# Mutating a nanobody against a YhcH/YjgK/YiaL family protein

The target is a YhcH/YjgK/YiaL family protein, possibly one domain of it: MIIGNLNALPQAGLPLALRQILSRPECSLAALTAREDGRFQPADSDWYCTIGTAQTQAAEQRHTEYHHQWADIQVILSGKETIHAGTLYSGQPDDEQRKPDLFISQQTPQSVTLHLHAGDFAVFLPGEPHQALCAFATPAPVRKAVFKVPRSMLEAP

The starting nanobody, numbered sequentially along the chain: QVQLQESGGGLVQAGGSLRLSCTASGRTDSIYRMGWFRQAPGKDREFVAAIFIVGDVPDNAGSVKGRFTISRDNAKNTVYLQMNSLKPEDTAVYYCAATTEGFGRDPEDYDYWGQGTQVTVSS

Predicted starting complex, target first:
């Protein structure tokens, strides 16, 4: 799990592959904020980004998820989000796979709580459980950019 | 499981209006977002509009912004697509879709689908 702000990328200590993605001109906070909602993927890239507005909920209404093949870079463009996360892999062999590479953890992670604002990001590596879209104080809209980065980009020699 | 039933499709002249309805049944408490896709002949399914069930945030595709309005009636587990100023290029099968999580606009982001309703806009 890596936490930072798009206006302070060198301070986040990102792996080179992730820093190269977020350093692109089209991935600045201003560029992401101005971009139309939807998915985009640069030509010849293996990663993609989805931009849109989601609705936060009370934490007891949110699931905890993890991935095996993808890392998440979750960027707040406007609004606020609480994410509860674990530092340890907590998945079980019989956990529900709700979608391709979207697994639902039976446990709520309690070791880390993030309160994210515009420009803040969190990186969840493959296997790291996270309970996203939790309300900061009360349920509200939050506009996000979510990058999906394949595991192979992080494990390249 | 969730079942989705569309209604309100038909034939209309250009410049006219239609209102599509989609009623959800089954485990409707698991639905996070509902919306509409459309598929013209020979094309992929295209996002039209969606709305969060737990909030009041509509999401409209740029191609229909200002002409189509999505709304909901939670008491009836129903979403509506009001389509105004219809054009021949709006001719498609319109599919209701629902998801239990996320905010993506791709068909793969949606878990449940209706059978579709035909909308035909004559020139």
């Amino acid at each position: 799990m890596i936490i930072g702000n798009l206006n302070a990328l060198p301070q986040a200590g990102l792996p080179l592959a992730l820093r190269q993605i977020l350093s692109r001109p089209e991935c600045s906070l201003a560029a992401l904020t101005a971009r139309e909602d939807g998915r985009f993927q640069p030509a010849d890239s293996d990663w993609y980004c989805t931009i849109g507005t989601a609705q936060t909920q009370a934490a007891e209404q949110r699931h905890t998820e993890y991935h095996h093949q993808w890392a998440d870079i979750q960027v707040i463009l406007s609004g606020k989000e609480t994410i509860h996360a674990g530092t340890l892999y907590s998945g079980q062999p019989d956990d529900e796979q709700r979608k391709p590479d979207l697994f639902i953890s039976q446990q709520t992670p309690q070791s880390v709580t993030l309160h994210l604002h515009a420009g803040d990001f969190a990186v969840f590596l493959p296997g790291e459980p996270h309970q996203a879209l939790c309300a900061f104080a009360t349920p509200a809209p939050v506009r996000k950019a979510v990058f999906k980065v394949p595991r192979s980009m992080l494990e390249a020699p | 499981q969730v079942q989705l039933q569309e209604s309100g499709g038909g034939l209309v002249q250009a410049g006219g209006s239609l209102r599509l309805s989609c009623t959800a049944s089954g485990r409707t408490d698991s639905i996070y977002r509902m919306g509409w896709f459309r598929q013209a002949p020979g094309k992929d399914r295209e996002f039209v509009a969606a709305i969060f069930i737990v909030g009041d945030v509509p999401d409209n595709a740029g191609s229909v912004k200002g002409r189509f309005t999505i709304s909901r009636d939670n008491a009836k587990n129903t979403v509506y697509l009001q389509m105004n100023s219809l054009k021949p290029e709006d001719t498609a099968v319109y599919y209701c879709a629902a998801t239990t999580e996320g905010f993506g606009r791709d068909p793969e982001d949606y878990d449940y689908w209706g059978q579709g309703t035909q909308v035909t806009v004559s020139s």

Every structure and every outcome described here was computed, not measured in a laboratory.

## CDR3 and the edge of CDR2

Trial 1 takes the starting nanobody as the template and makes two CDR3 mutations, R105L and Y110L. It scores below the template, which stays as it is. In the template, the Arg105 side chain hydrogen-bonds to the backbone of the target's Asp37 and rests against that residue, while Tyr110 has only a slight contact with the target's Lys99. Neither leucine keeps a steady contact. Nearby, binder Asp106 loses its salt bridge with target Arg39, and Thr99 loses its hydrogen bond to Lys99. A likely reason is that leucine, being nonpolar, cannot replace arginine's hydrogen bond, though the two mutations are not separated.

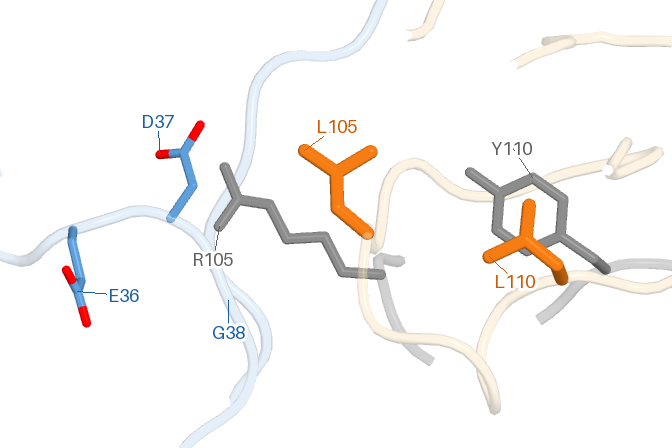
Close-up of R105L and Y110L near target residues Glu36, Asp37 and Gly38, with the old side chains in gray, the new ones in orange and the target's residues in blue. Dashes in these pictures mark polar contacts in a single prediction; a bond that most other predictions lack is treated as absent in the text.

Trial 2 combines V54T in CDR2 with D106E in CDR3. This version scores above the template and replaces it, so Thr54 and Glu106 are carried forward. The contacts don't explain the gain. Val54 sits against the target's Gln55 and Gln57, and Thr54 touches them only lightly. Asp106 forms a salt bridge with target Arg39, whereas Glu106 is modelled with just a faint contact there. Which mutation helps, or whether both do, remains open.

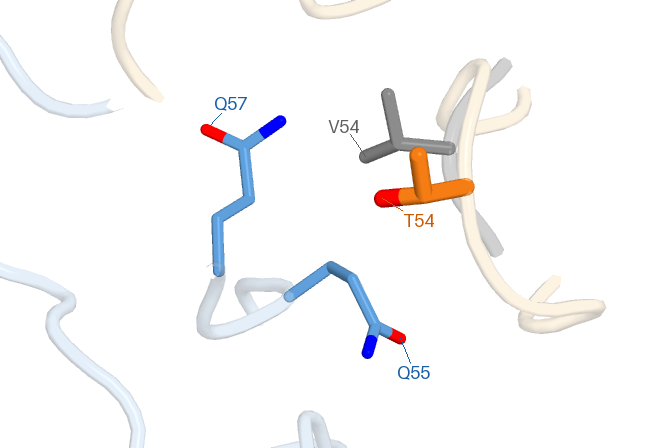
Close-up of V54T beside target residues Gln55 and Gln57.

## Phe103 and the residues around it

Trial 3 pairs E101D with F103P, both in CDR3. The result scores far below the template, so neither is kept. Phe103 lies against a broad patch of the target: Thr50, Ile51, Gly52, Thr53, Ala54, Lys144 and Val146. Pro103 reaches only Gly52, Thr53 and Ala54. At position 101, the acid's salt bridge moves from target Lys99 to target Arg62, and contact with His63 survives. Binder Tyr32 also picks up target Leu133. The smaller, non-aromatic proline probably covers too little of the patch, but this pair alone cannot assign the blame.

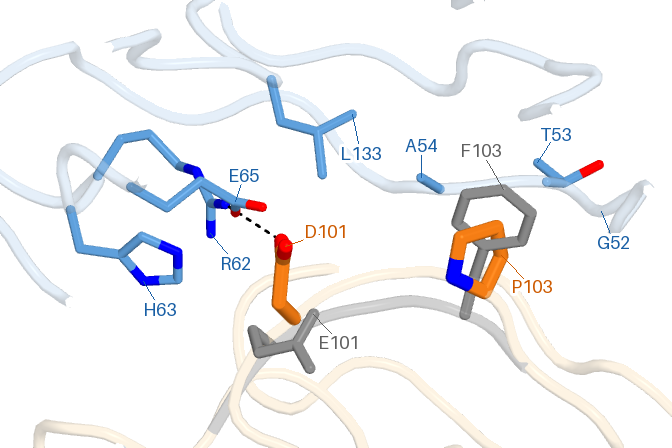
Close-up of F103P and E101D with target residues Gly52, Thr53, Ala54, Arg62, His63, Glu65 and Leu133.

In trial 4 the mutations are F52H in CDR2 with E101H and F103I in CDR3. The trio scores below the template, and the template holds. His52 keeps target Ala54 and Gln55 but loses Thr53. His101 still touches His63, Lys99 and Leu102, without the salt bridge Glu101 makes to Lys99. Ile103 retains only Gly52, Ala54 and Lys144 from the patch. Asp109's backbone hydrogen bond to Lys99 disappears too, while Thr54 gains one to Gln57. Losing the negative charge beside Lys99 may contribute, but three changes at once leave the cause unsettled.

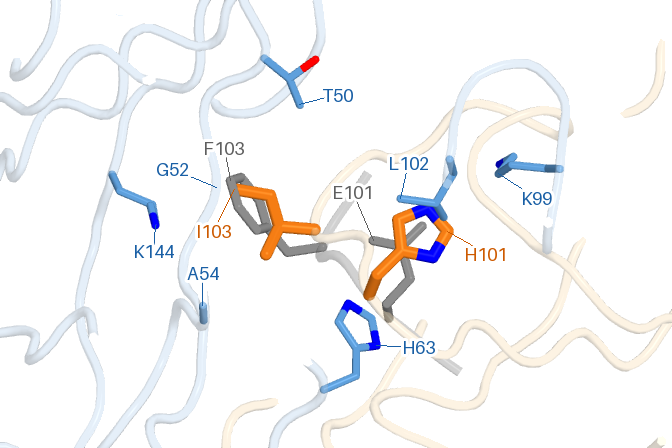
Close-up of F103I and E101H with target residues Thr50, Gly52, Ala54, His63, Lys99, Leu102 and Lys144.

Trial 5 brings together F52L in CDR2 and T99I and G104K in CDR3. It scores far below the template, which is unchanged. In the template, Phe52 rests on target Thr53, Ala54 and Gln55, Thr99 lightly meets Lys99, and Gly104 lightly meets Thr50. For the mutant, the model does not place the binder reliably, so there are no new contacts to interpret and no way to tell which substitution matters most.

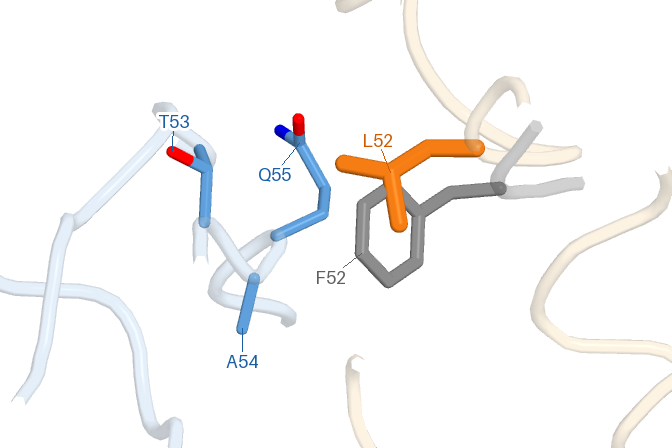
Close-up of F52L with target residues Thr53, Ala54 and Gln55.

Trial 6 joins T54I in CDR2 to F103P in CDR3. Again the score falls far below the template's, and both mutations are dropped. Thr54 has only a light touch on target Gln55 and Gln57, while Phe103 covers the wide patch from Thr50 to Ala54 along with Lys144 and Val146. The mutant's placement is too uncertain to read contacts from. Losing the large aromatic ring is a plausible cause, but T54I came with it.

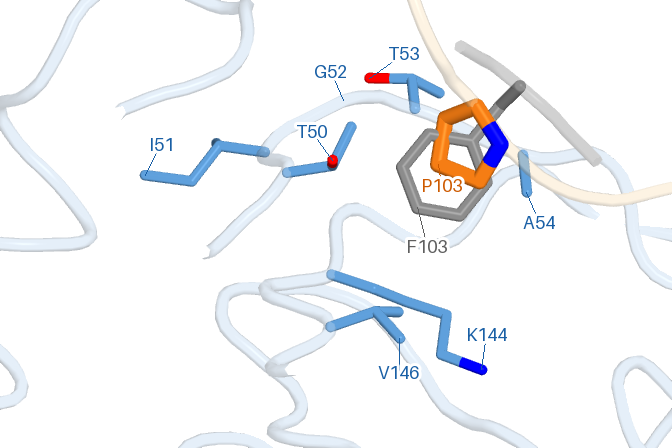
Close-up of F103P with target residues Thr50, Ile51, Gly52, Thr53, Ala54, Lys144 and Val146.

Trial 7 makes one mutation, F103I in CDR3. Scoring below the template, it is not carried forward. Here the effect belongs to position 103 alone. Ile103 still meets target Thr50, Gly52 and Ala54, but Phe103's contacts with Ile51, Thr53, Lys144 and Val146 are gone. Isoleucine is hydrophobic, as phenylalanine is, so the likely shortfall is its smaller, non-aromatic side chain.

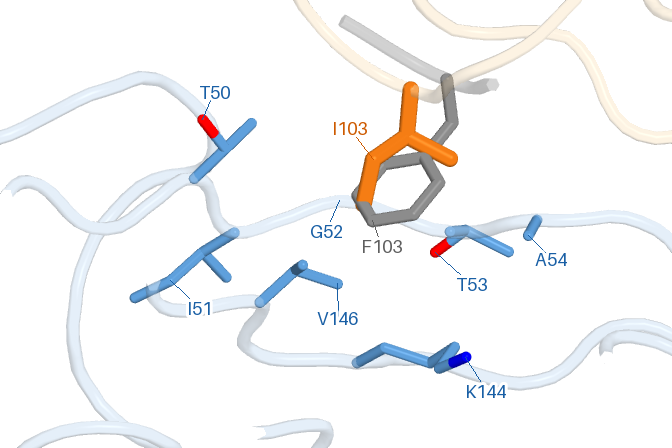
Close-up of F103I with target residues Thr50, Ile51, Gly52, Thr53, Ala54, Lys144 and Val146.

## Across CDR2 and CDR3

Trial 8 tests F52W in CDR2 by itself. It scores below the template, so Phe52 stays. Phe52 contacts target Thr53, Ala54 and Gln55; Trp52 keeps the last two and loses Thr53. The bulkier tryptophan perhaps fits less well in this spot, since extra aromatic surface brings no extra contact in the model.

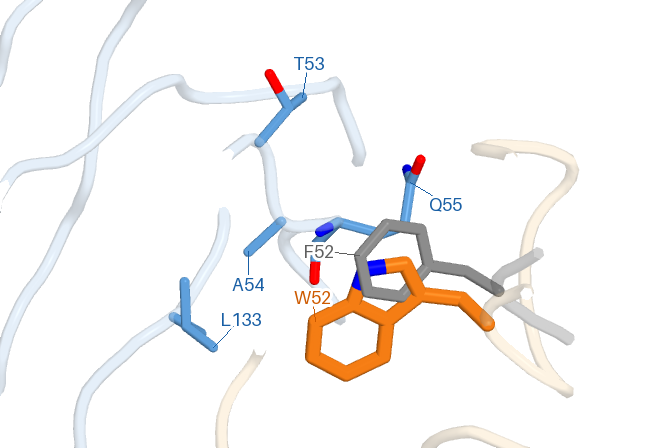
Close-up of F52W with target residues Thr53, Ala54, Gln55 and Leu133.

Trial 9 carries G55R in CDR2 plus E108R and D109Q in CDR3. Its score is far below that of the template, which remains in place. Gly55 only grazes target Gln55. Glu108 forms a salt bridge with target Arg39, and the backbone of Asp109 hydrogen-bonds to target Lys99. The mutant has no dependable modelled placement. A reasonable inference is charge repulsion: the mutations add positive charge and remove negative charge near a target surface that already presents Arg39 and Lys99. The three are not tested apart.

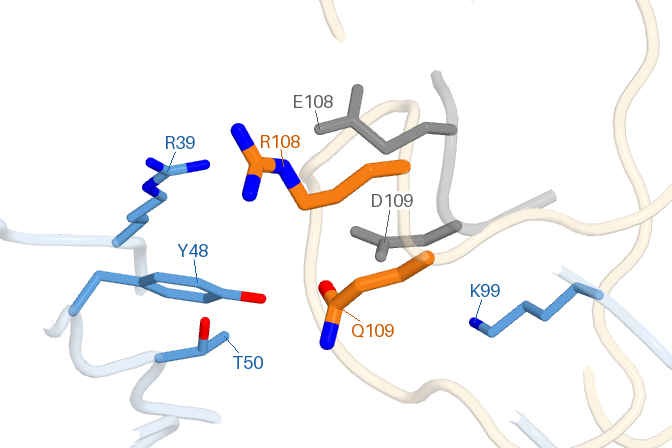
Close-up of E108R and D109Q with target residues Arg39, Tyr48, Thr50 and Lys99.

Trial 10 puts T54I in CDR2 together with E101D and F103P in CDR3. This combination scores far below the template, and nothing is carried over. The template's Thr54 contributes little contact, Glu101 has its salt bridge to target Lys99, and Phe103 spans its broad patch. No trustworthy pose emerges for the mutant, so the contacts cannot show how the loss is shared among the three.

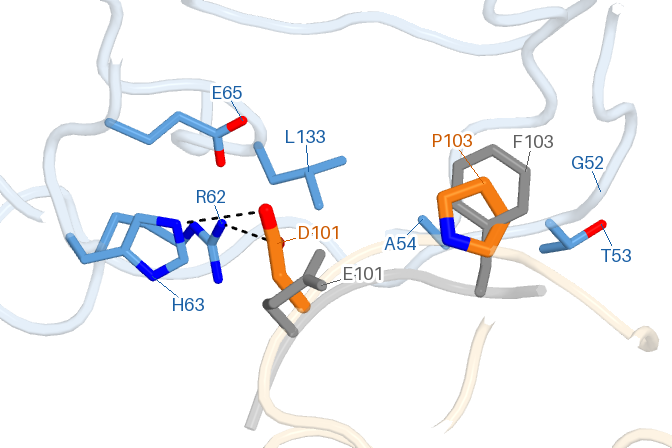
Close-up of F103P and E101D with target residues Gly52, Thr53, Ala54, Arg62, His63, Glu65 and Leu133.

Trial 11 introduces D109W and D111N, both late in CDR3. The pair scores below the template and is set aside. Trp109 keeps the backbone hydrogen bond to target Lys99, which doesn't depend on the side chain. Asn111 still lies against Lys99 but no longer forms the salt bridge that Asp111 does, and Phe103 loses Thr53. Giving up negative charge near Lys99 may be costly, but the pair alone does not show at which position.

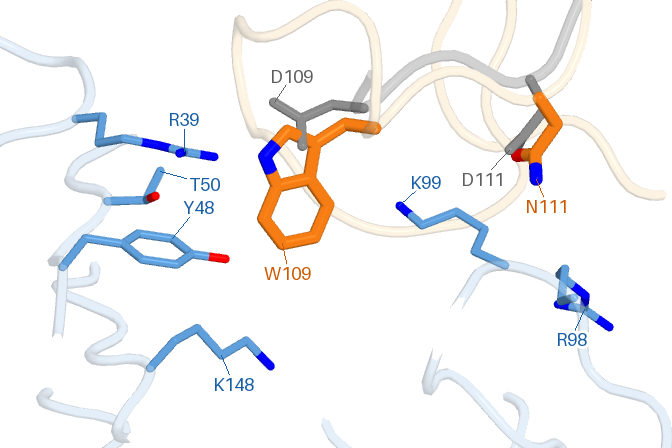
Close-up of D109W and D111N with target residues Arg39, Tyr48, Thr50, Arg98, Lys99 and Lys148.

Trial 12 keeps Asp109 and makes only D111N. It scores level with the template, which is retained. Asn111 swaps the salt bridge with target Lys99 for a side-chain hydrogen bond to the backbone of Arg98, plus contact with Lys99. The new hydrogen bond may offset the lost charge pairing. Set beside trial 11, this points to D109W, alone or in combination with D111N, as the source of that loss.

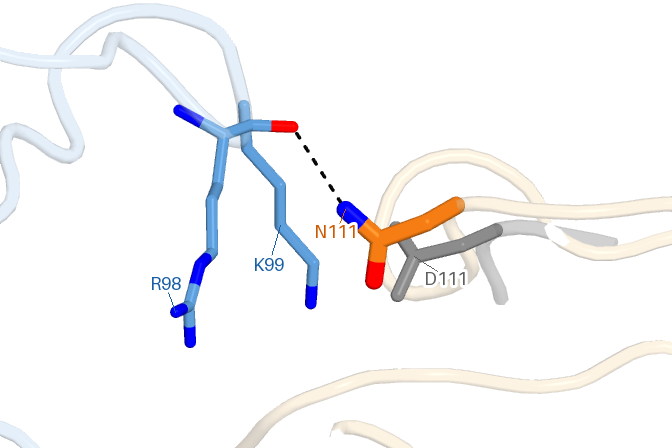
Close-up of D111N with target residues Arg98 and Lys99.

Trial 13 returns to position 103 with F103H alone. The mutant scores far below the template, and Phe103 is kept. Histidine retains only target Gly52 and Ala54, losing Thr50, Ile51, Thr53, Lys144 and Val146. Although histidine is aromatic, it is smaller and more polar than phenylalanine, which probably suits this patch poorly.

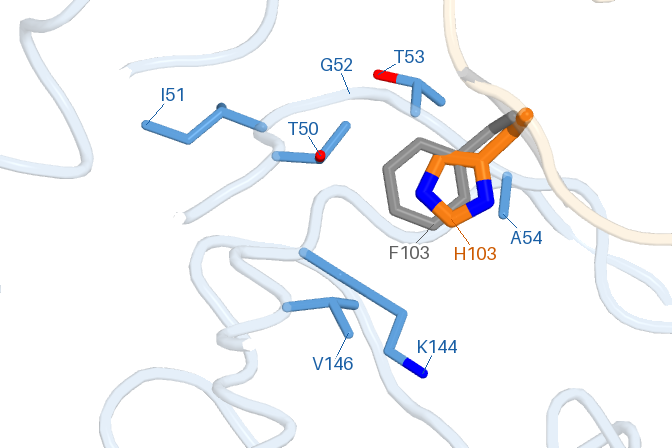
Close-up of F103H with target residues Thr50, Ile51, Gly52, Thr53, Ala54, Lys144 and Val146.

## Tyr32 in CDR1

Trial 14 is a single CDR1 mutation, Y32M. It scores below the template, which does not change. The Tyr32 side chain hydrogen-bonds to the backbone of target Gln55 and rests against Gln57. Met32 turns to target Arg62 and Leu133 instead. Thr54 gains a hydrogen bond to Gln57 and Val57 gains contact with Gln55, but Phe52 and Phe103 both lose Thr53. The simplest explanation is that methionine lacks the hydroxyl needed to replace tyrosine's hydrogen bond.

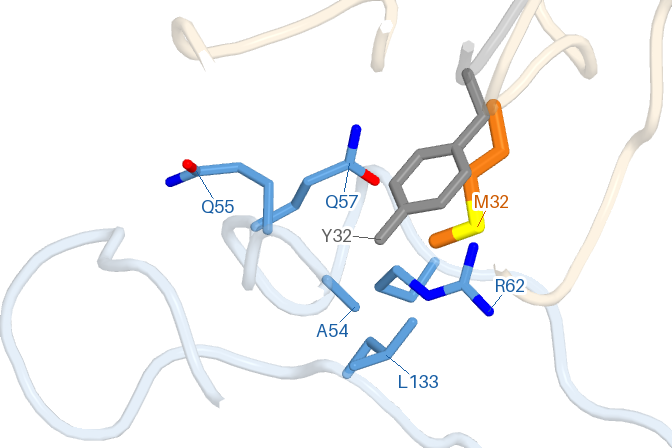
Close-up of Y32M with target residues Ala54, Gln55, Gln57, Arg62 and Leu133.

Trial 15 pairs Y32A in CDR1 with G55T in CDR2. The score drops far below the template's, so both are discarded. Ala32 has no steady contact with the target, though Thr55 now rests against Gln55. Other residues compensate on paper: Thr100 hydrogen-bonds to target Arg98, the Glu108 backbone to Lys99, and Asp111 touches Arg98. Yet Phe52 loses Thr53 and Val57 loses Pro141. Alanine is probably too small to do tyrosine's work, although G55T may share the blame.

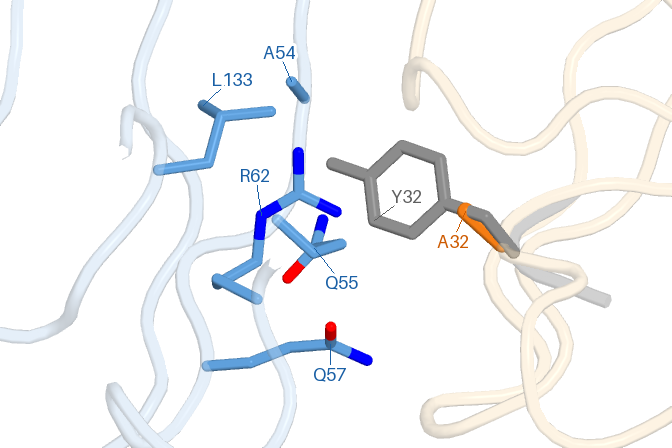
Close-up of Y32A with target residues Ala54, Gln55, Gln57, Arg62 and Leu133.

## The end of CDR3, and CDR1 beside it

Trial 16 consists of D111E, near the end of CDR3. It scores above the template and becomes the new one, now carrying Thr54, Glu106 and Glu111. Asp111 forms a salt bridge with target Lys99; Glu111 keeps it and also rests along the lysine. Glutamate has the same charge on a longer side chain, which likely allows the added contact.

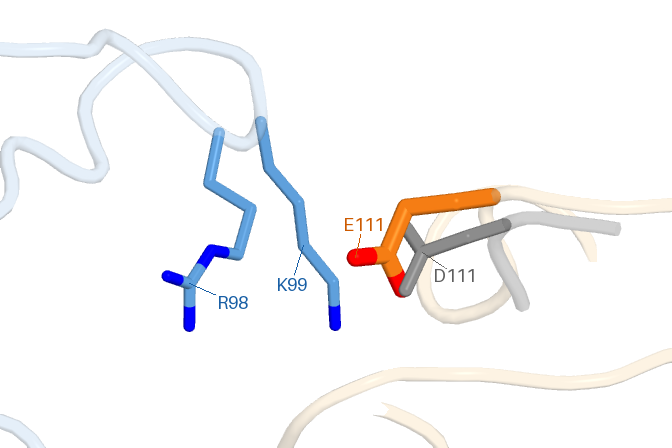
Close-up of D111E with target residues Arg98 and Lys99.

Trial 17 combines S30I in CDR1, I53M in CDR2 and E101D in CDR3. It scores level with the template, which stays. Positions 30 and 53 have no steady target contact before or after. Asp101 exchanges Glu101's salt bridge with target Lys99 for one with Arg62, while keeping His63, Leu102 and a backbone hydrogen bond to Lys99. Trading one salt bridge for another may explain the small net effect.

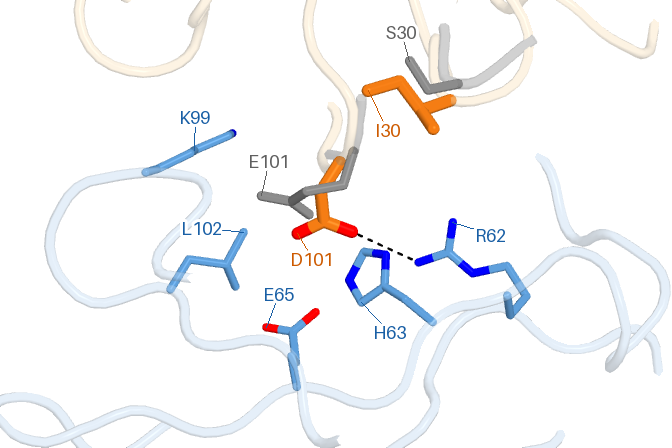
Close-up of E101D and S30I with target residues Arg62, His63, Glu65, Lys99 and Leu102.

Trial 18 again has S30I and E101D, this time with F52H in CDR2. It scores above the template and takes its place. Ile30 now touches target Arg98, and nearby binder Arg27 forms a salt bridge with target Glu96. The His52 side chain hydrogen-bonds to the backbone of Thr53 while staying against Ala54 and Gln55. Asp101 makes the same switch to Arg62 as in trial 17. Tyr32 loses its contact with Gln57. Histidine's polarity permits a hydrogen bond that phenylalanine's side chain cannot make, but F52H is not tested alone, so the gain belongs to the set.

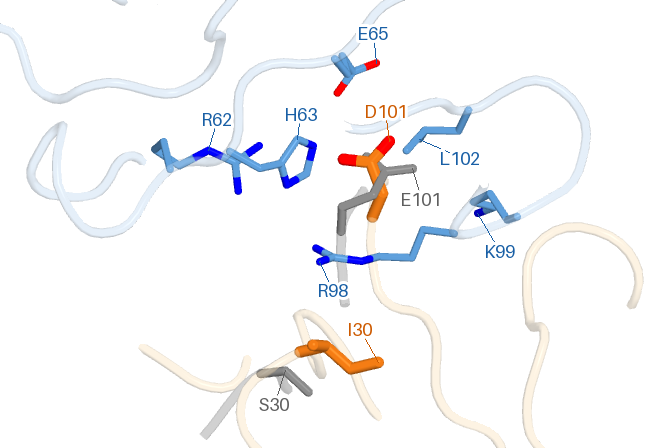
Close-up of E101D and S30I with target residues Arg62, His63, Glu65, Arg98, Lys99 and Leu102.

The best design overall is the one from trial 18, predicted to score far above the starting nanobody. It carries S30I, F52H, V54T, E101D, D106E and D111E: QVQLQESGGGLVQAGGSLRLSCTASGRTDIIYRMGWFRQAPGKDREFVAAIHITGDVPDNAGSVKGRFTISRDNAKNTVYLQMNSLKPEDTAVYYCAATTDGFGREPEDYEYWGQGTQVTVSS

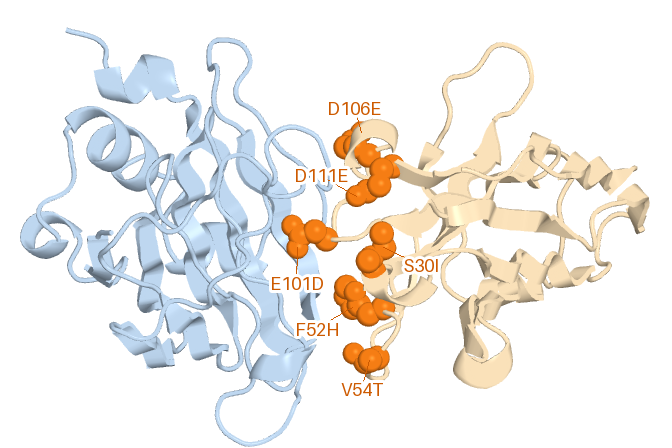
The whole final complex, with the target in pale blue, the binder in pale orange and the side chains that differ from the start shown as orange spheres.

## What this target wants from a binder

The predictions most clearly favor a large, hydrophobic aromatic at position 103, set against target residues Thr50 to Ala54, Lys144 and Val146. Isoleucine and histidine each score lower on their own, and proline appears only in combinations that score far lower. Tyrosine at 32 is also favored, for its hydrogen bond to the Gln55 backbone; methionine alone loses ground, as does alanine alongside G55T.

Around target Arg39, Arg62 and Lys99, the predictions favor acidic side chains. Glutamate beats aspartate at 111, where asparagine merely matches aspartate. Aspartate is workable at 101, and keeping the acids at 108 and 109 looks prudent, although those two were never changed singly. Adding positive charge here is best avoided.

Position 52 is less settled. Tryptophan scores lower alone, while histidine appears in both a lower-scoring and a higher-scoring combination, so its value may depend on its partners. Arg105 is worth keeping for its hydrogen bond to the Asp37 backbone, with the caveat that it was replaced only together with Tyr110. Thr54, Glu106 and Ile30 belong to the best design, but their separate contributions remain unknown.